Client: The target is a VOC domain-containing protein: MKLNHIHVGVCDLTAALEWLDRVWKLKPQFHNERMATISFGSFILILDAAEVDSPATIGFESDDCDRDFKAVLERGAVALESPGNKAWGARAAYIQGPGKLKFEIEGPLG

The starting nanobody, numbered sequentially, is: DVQLVESGGGLVQPGGSLRLSCAASESIAHIFLMAWYRQGPGEQRELVAVIISNGDSGYADSVKGRFTISRDNAKNMVYLLMSNLRPEDTAVYYCNRNNQGPWGQGTQVTVSS

Predicted starting complex, target first:
């Protein structure tokens, strides 16, 4: 599995984008009123407009979501959501990480 | 790594249209972001269009209203429909998943008056 994206909900997307531009000189590749993407080369930061700020979710790209989900559960991960086909055309699963971190495993449809 | 092969470029008159294709060696359905870039002579590579997994798209101001990006996950294809082409659209066009390698050879688009 390879780190692909980090996903964060923010209550004020415009302010978040302005902060990133001011502090880090980072501009989005894509943005609209609901979301933005910022490239860090090897991964994408995804910001979603949300009612409240949310904890980060760390997204891994997988060749086989079900296989990798099973493997992490065997190593003691606590499942948040079992593998399922998503409306956006991927198969994804979610596990609880340390603290408030969440992890996503995402790959081709099953 | 997914291999991406661009095609569909050519010589076209101003005001003409072309459709570029990007063929992927394996499934792209799970790839959150696919994009088209272009590089003109002596210029840096620039983002032209982006499409994300839910079908939303974005465009550089210079091509907005003239170019349309789309993806066909069943065929592992990304397309760039270019209309009302101008001489300044002359470039090598590349598709990529996040502005990072590997880059393909690209496809040359030449718009000459």
């Amino acid at each position: 599995m390879k780190l692909n994206h980090i996903h964060v909900g923010v209550c004020d997307l415009t302010a978040a984008l302005e902060w990133l531009d001011r502090v880090w000189k980072l501009k989005p590749q894509f943005h609209n009123e609901r979301m933005a993407t910022i490239s860090f080369g090897s991964f994408i930061l995804i910001l979603d407009a949300a009612e409240v700020d949310s904890p980060a979710t760390i997204g891994f790209e997988s060749d086989d979501c079900d296989r990798d989900f099973k493997a992490v559960l065997e190593r003691g991960a606590v499942a948040l959501e079992s593998p399922g086909n998503k409306a956006w055309g991927a198969r994804a699963a979610y596990i609880q990480g340390p603290g408030k971190l969440k992890f996503e495993i995402e790959g081709p449809l099953g | 790594d997914v291999q991406l092969v661009e095609s569909g470029g050519g010589l076209v008159q101003p005001g003409g249209s072309l459709r570029l294709s990007c063929a992927a060696s394996e499934s792209i359905a799970h790839i959150f972001l696919m994009a088209w870039y272009r590089q003109g002579p002596g210029e840096q590579r620039e983002l032209v269009a982006v499409i994300i997994s839910n079908g939303d798209s974005g465009y550089a101001d210079s091509v907005k209203g003239r170019f349309t990006i789309s993806r066909d996950n069943a065929k592992n294809m990304v397309y760039l429909l270019m209309s009302n082409l101008r001489p300044e659209d002359t470039a090598v066009y590349y598709c990529n998943r996040n502005n990072q390698g590997p880059w393909g050879q690209g496809t040359q688009v030449t718009v000459s008056s």

All structures and binding changes here are computed, not measured.

The first step is H30L/F32W/Q100Y. Binder His30 rests on target Ala90, Gly107 and Pro108, Phe32 on target Met35, Thr37 and Ile46, and Gln100 hydrogen-bonds to target Ser42. What's this likely to do to binding?

Consultant: It is predicted to diminish it. No reliable pose emerges, so the cause is unclear. The starting design remains the current lead.

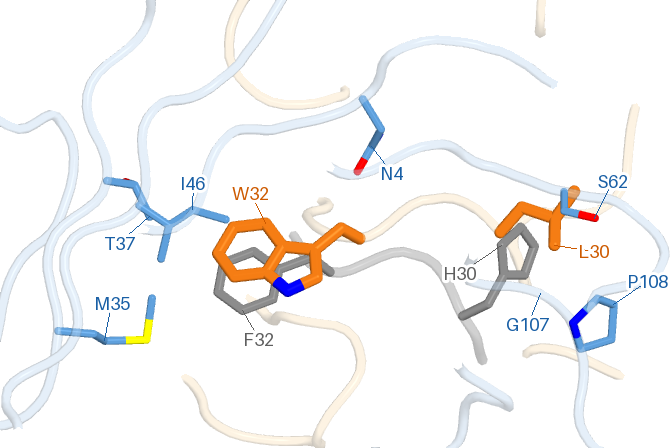
H30L/F32W, with old side chains gray, new ones orange, and target residues including Ile46 and Pro108 blue. In every panel, a dashed line is a polar contact in that particular model; the text follows the consensus of the predictions, so the two can differ.

Client: Binder Val50 and, faintly, Gly58 touch target Phe30, while Ser53 meets target Trp88. Does the V50T/S53D/G58S variant lose affinity?

Consultant: Yes, a loss is predicted. Its placement is too uncertain to explain why, and it is dropped.

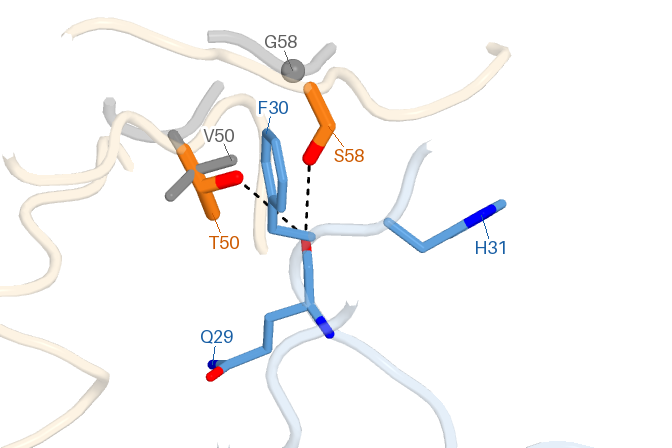
V50T/G58S near target Gln29 and Phe30.

Client: If the binder carried V50S/G58P, at those same positions beside target Phe30, would binding get stronger?

Consultant: No, it is expected to weaken. There is no dependable pose, though serine may offer the aromatic ring too little nonpolar surface.

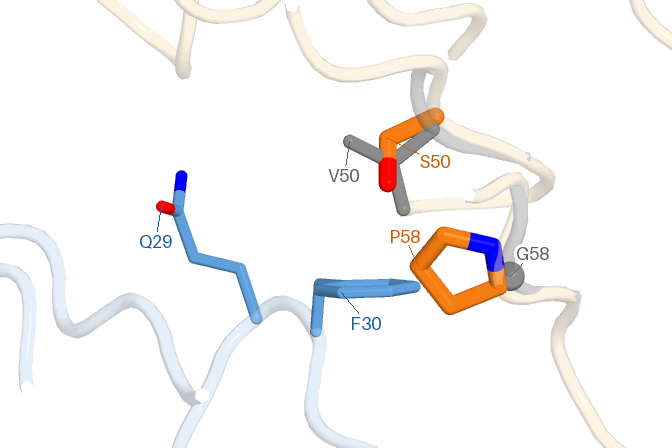
V50S/G58P laid onto the earlier pose, beside target Gln29 and Phe30.

Client: F32S/R97N replaces the binder's ring against target Ile46 and its salt bridge to target Glu61. What's the likely effect?

Consultant: Binding is predicted to weaken. The variant cannot be placed reliably, but giving up both hydrophobic bulk and a charge pair is a plausible cost.

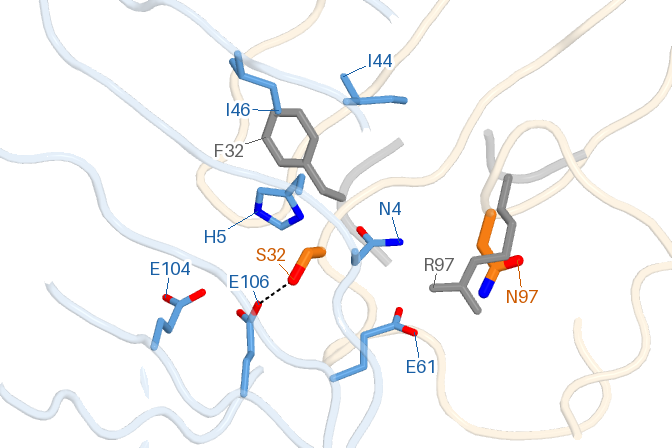
F32S/R97N near target Ile46 and Glu61.

Client: Binder Ser53 touches target Trp88, and Asp56 meets target Phe30 and pairs with Arg34. Does S53R/D56E lose affinity?

Consultant: No, it gains predicted affinity and becomes the current lead. Those contacts persist, while Arg53 adds a salt bridge to target Glu106 and Glu56 a hydrogen bond to target Asn32. The longer side chains probably reach partners the shorter ones cannot.

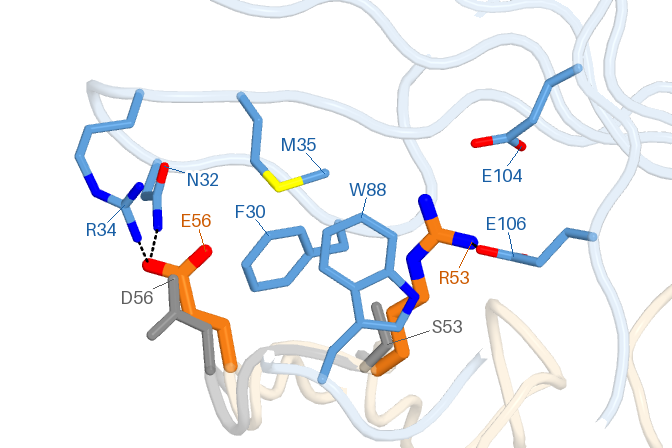
S53R/D56E among target Asn32, Arg34, Trp88 and Glu106.

Client: Binder Ala29 grazes target Trp88 and Gly89, His30 lies against target Glu61 and the Pro108 patch, and Gln100 meets target Ser42. Would A29T/H30S/Q100N strengthen binding?

Consultant: No, modelled binding weakens, so the current lead stays. Without a trustworthy pose, lost histidine packing is only a guess at the cause.

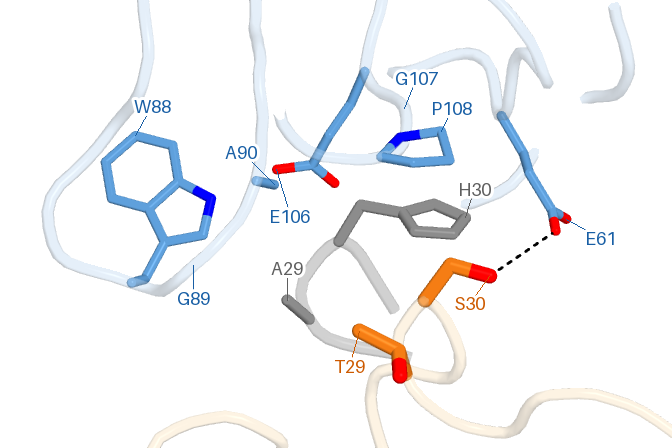
A29T/H30S near target Gly89, Ala90 and Pro108.

Client: What's A29S/F32V/G58S likely to do? It alters the binder's light touches on target Gly89 and Phe30, and its ring against target Met35, Thr37 and Ile46.

Consultant: It is expected to enhance binding greatly, and all three mutations carry forward. Ser29 hydrogen-bonds to the backbone of target Gly89, Val32 nestles against target Ile44 and Ile46, and Ser58 takes over from binder Val50 on target Phe30. A compact branched side chain may suit those isoleucines, but the credit cannot be divided.

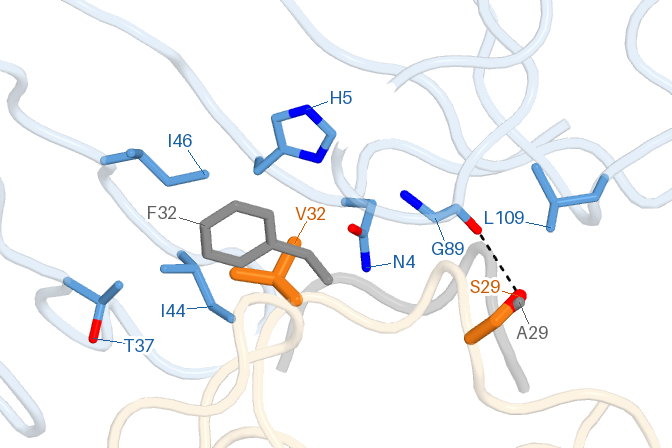
A29S/F32V near target Ile44, Ile46 and Gly89.

Client: Binder Leu33 leans on target Gln29, while Asn54 and Asn99 just reach target Met35 and Ser39, respectively. Does L33I/N54T/N99L lose affinity?

Consultant: No, computed affinity rises, making this the current lead. Thr54 packs against target Trp88 and Leu99 against target Gln29 and Ser39, while Ile33 makes only glancing contacts. The added packing seems to outweigh losing binder Ser58's contact with target Phe30 and binder Asn98's hydrogen bond to target Gln29.

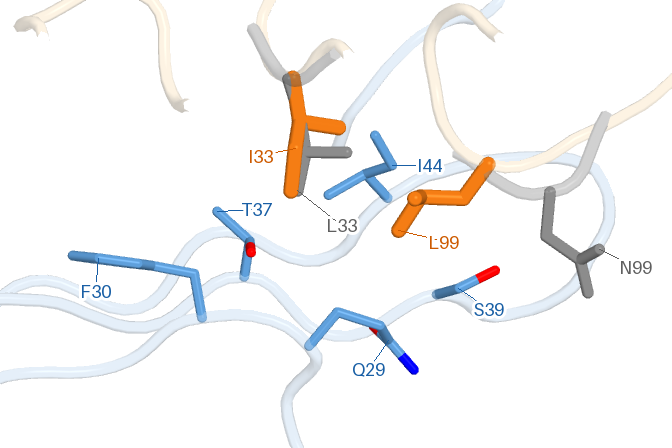
L33I/N99L near target Gln29 and Ser39.

Client: Binder Ser29 bonds to target Gly89, Val50 now touches target Gln29, and Arg53 engages target Trp88 and Glu106. Would S29A/V50P/R53Y bind more strongly?

Consultant: No, it is predicted to bind far more weakly. Pro50 meets target Phe30 and Tyr53 keeps target Trp88, but the hydrogen bond and salt bridge vanish. Those losses probably matter, and proline may also strain the binder's strand.

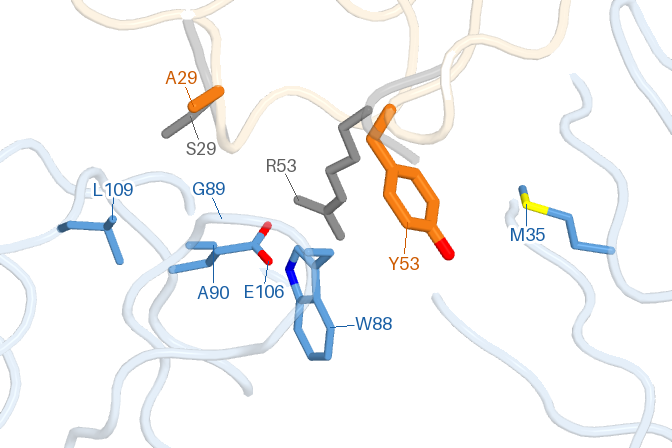
S29A/R53Y near target Trp88, Gly89 and Glu106.

Client: Binder Ile31 brushes target Glu61, Thr54 sits on target Trp88, and Leu99 on target Gln29 and Ser39. What's I31E/T54L/L99F likely to do?

Consultant: Modelled binding drops sharply. Leu54 and Phe99 keep those contacts, and Phe99 adds target Ile44, but Glu31 puts a negative charge beside target Glu61. Repulsion is a reasonable suspect, although binder His30 and Val32 also lose some packing.

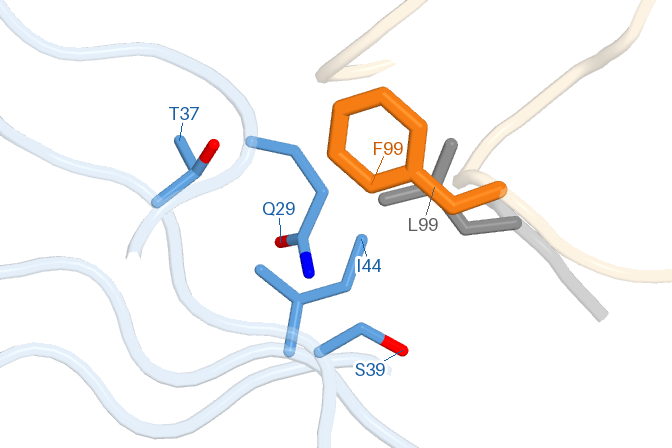
L99F near target Gln29, Ser39 and Ile44.

Client: Binder His30 hydrogen-bonds to target Glu61 and Gly89 and covers Ala90, Gly107 and Pro108, while Val32 meets target Ile44 and Ile46. Does H30G/V32F lose affinity?

Consultant: Yes, the predicted loss is large. Phe32 touches both isoleucines plus target Met35 and Thr37, but Gly30 hardly reaches anything. Leaving the histidine's patch bare probably costs more than the new ring can repay.

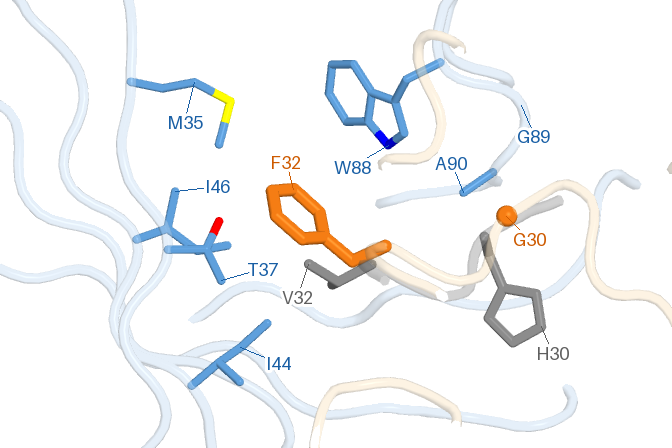
H30G/V32F near target Ile44, Ile46 and Ala90.

Client: Binder Arg97 pairs with target Glu61, and Asn98 rests on target Ile44. With R97S/N98E, would binding get stronger?

Consultant: No, it is expected to weaken greatly. Ser97 has no lasting contact, and Glu98 only skims target Gly41. Losing the salt bridge and putting charge near a hydrophobic patch could both contribute.

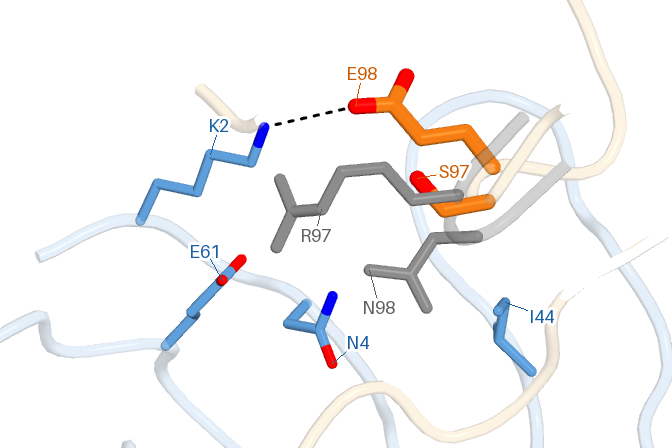
R97S/N98E near target Ile44 and Glu61.

Client: What's V32T/S58Y/Q100T likely to do? Binder Val32 sits on the target's isoleucine pair, Ser58 grazes target Gln29 and Phe30, and Gln100 grazes target Lys2, Gly41 and Ser42.

Consultant: It is predicted to reduce binding severely, with no credible pose to inspect. Threonine resembles valine in shape, but its hydroxyl may be unwelcome against isoleucines.

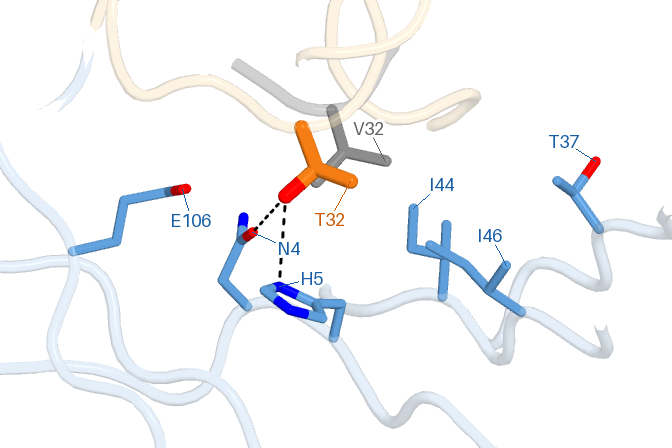
V32T near target Ile44 and Ile46.

Client: Binder Ile31 lightly touches target Glu61, Ile33 skims the target strands around Thr37, and Thr54 meets target Trp88. Does I31R/I33V/T54F lose affinity?

Consultant: Yes, computed affinity falls steeply. Arginine might seem a natural partner for that glutamate, but no reliable pose supports the pairing or explains the loss.

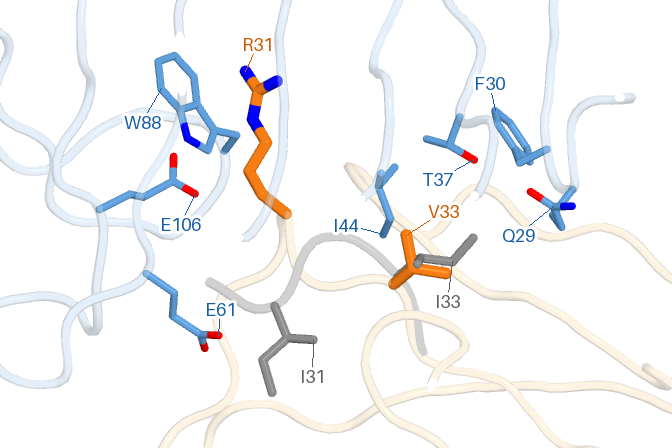
I31R/I33V laid onto the earlier pose, near target Thr37 and Glu61.

Client: Binder Val32 still contacts target Ile44 and Ile46, and Gln100 scarcely reaches the target's Ser42 loop. Would V32I/Q100R strengthen binding?

Consultant: Yes, it is predicted to, and it becomes the current lead. Ile32 packs against target His5 and Ile46, while Arg100 hydrogen-bonds to target Asn4 and lies on Ser42. Binder Asp1 also gains a salt bridge to target Lys2, and Val50 regains target Phe30. Extra reach at either mutated position may be responsible.

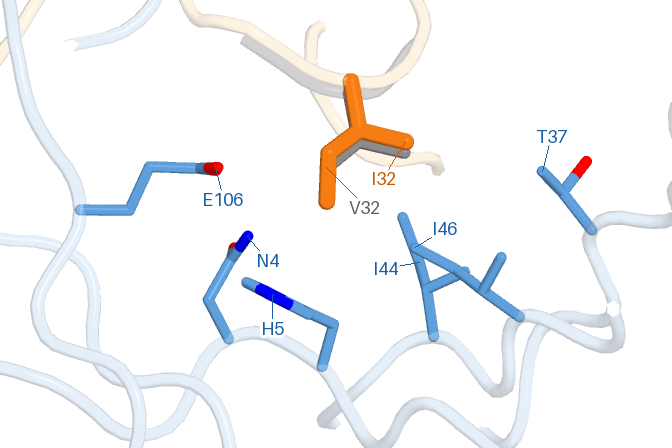
V32I near target His5 and Ile46.

Client: H30G/R100N removes the binder's ring on target Ala90, Gly107 and Pro108, and its arginine on target Asn4 and Ser42. What's the likely effect?

Consultant: Binding is expected to be much weaker. Gly30 keeps the backbone hydrogen bond to target Gly89 but loses the packing. Asn100 bonds to the backbone of target Gly41, and both it and binder Asn98 lack the bond to target Asn4. Backbone bonds apparently cannot replace those contacts.

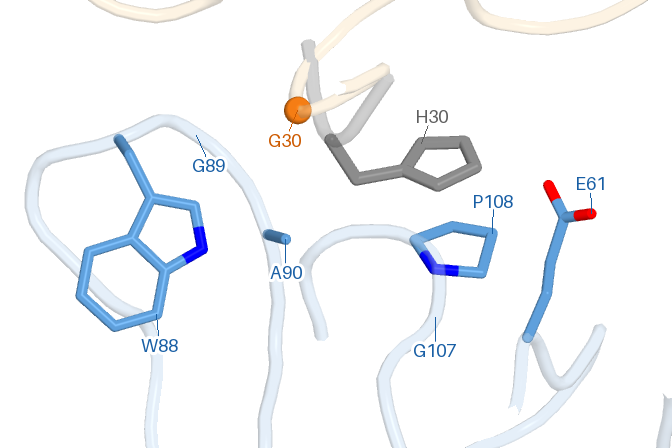
H30G near target Gly89, Ala90 and Pro108.

Client: Which design comes out best overall?

Consultant: The current lead, carrying A29S/F32I/L33I/S53R/N54T/D56E/G58S/N99L/Q100R. It is predicted to bind far better than the start, with a confidently modelled interface: DVQLVESGGGLVQPGGSLRLSCAASESISHIIIMAWYRQGPGEQRELVAVIIRTGESSYADSVKGRFTISRDNAKNMVYLLMSNLRPEDTAVYYCNRNLRGPWGQGTQVTVSS

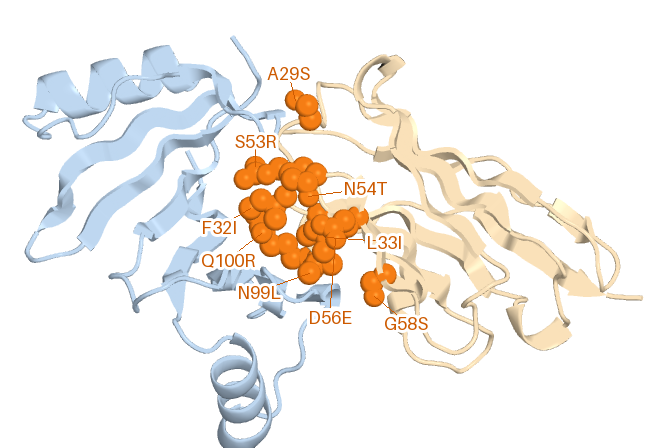
The final complex, with the target pale blue, the binder pale orange and mutated side chains as orange spheres.

Client: What does this target want from a binder?

Consultant: The predictions favor close packing supported by matched charges, though mutations always come in groups here, so individual preferences are inferred. In CDR1, they favor Ser29 for bonding to the backbone of target Gly89, His30 for covering target Ala90, Gly107 and Pro108, and valine or isoleucine at 32 against target Ile46.

In CDR2, they favor nonpolar Val50 and Ile52 on target Phe30, compact Thr54 on target Trp88, and long, charged Arg53 and Glu56 reaching target Glu106 and Arg34, respectively. In CDR3, they favor Arg97 opposite target Glu61, Leu99 on target Gln29 and Ser39, and Asn98 and Arg100 hydrogen-bonding to target Asn4.

They argue against replacing binder His30, Val50 or Arg97, putting a polar side chain at 32, or placing a negative charge at 31 beside target Glu61.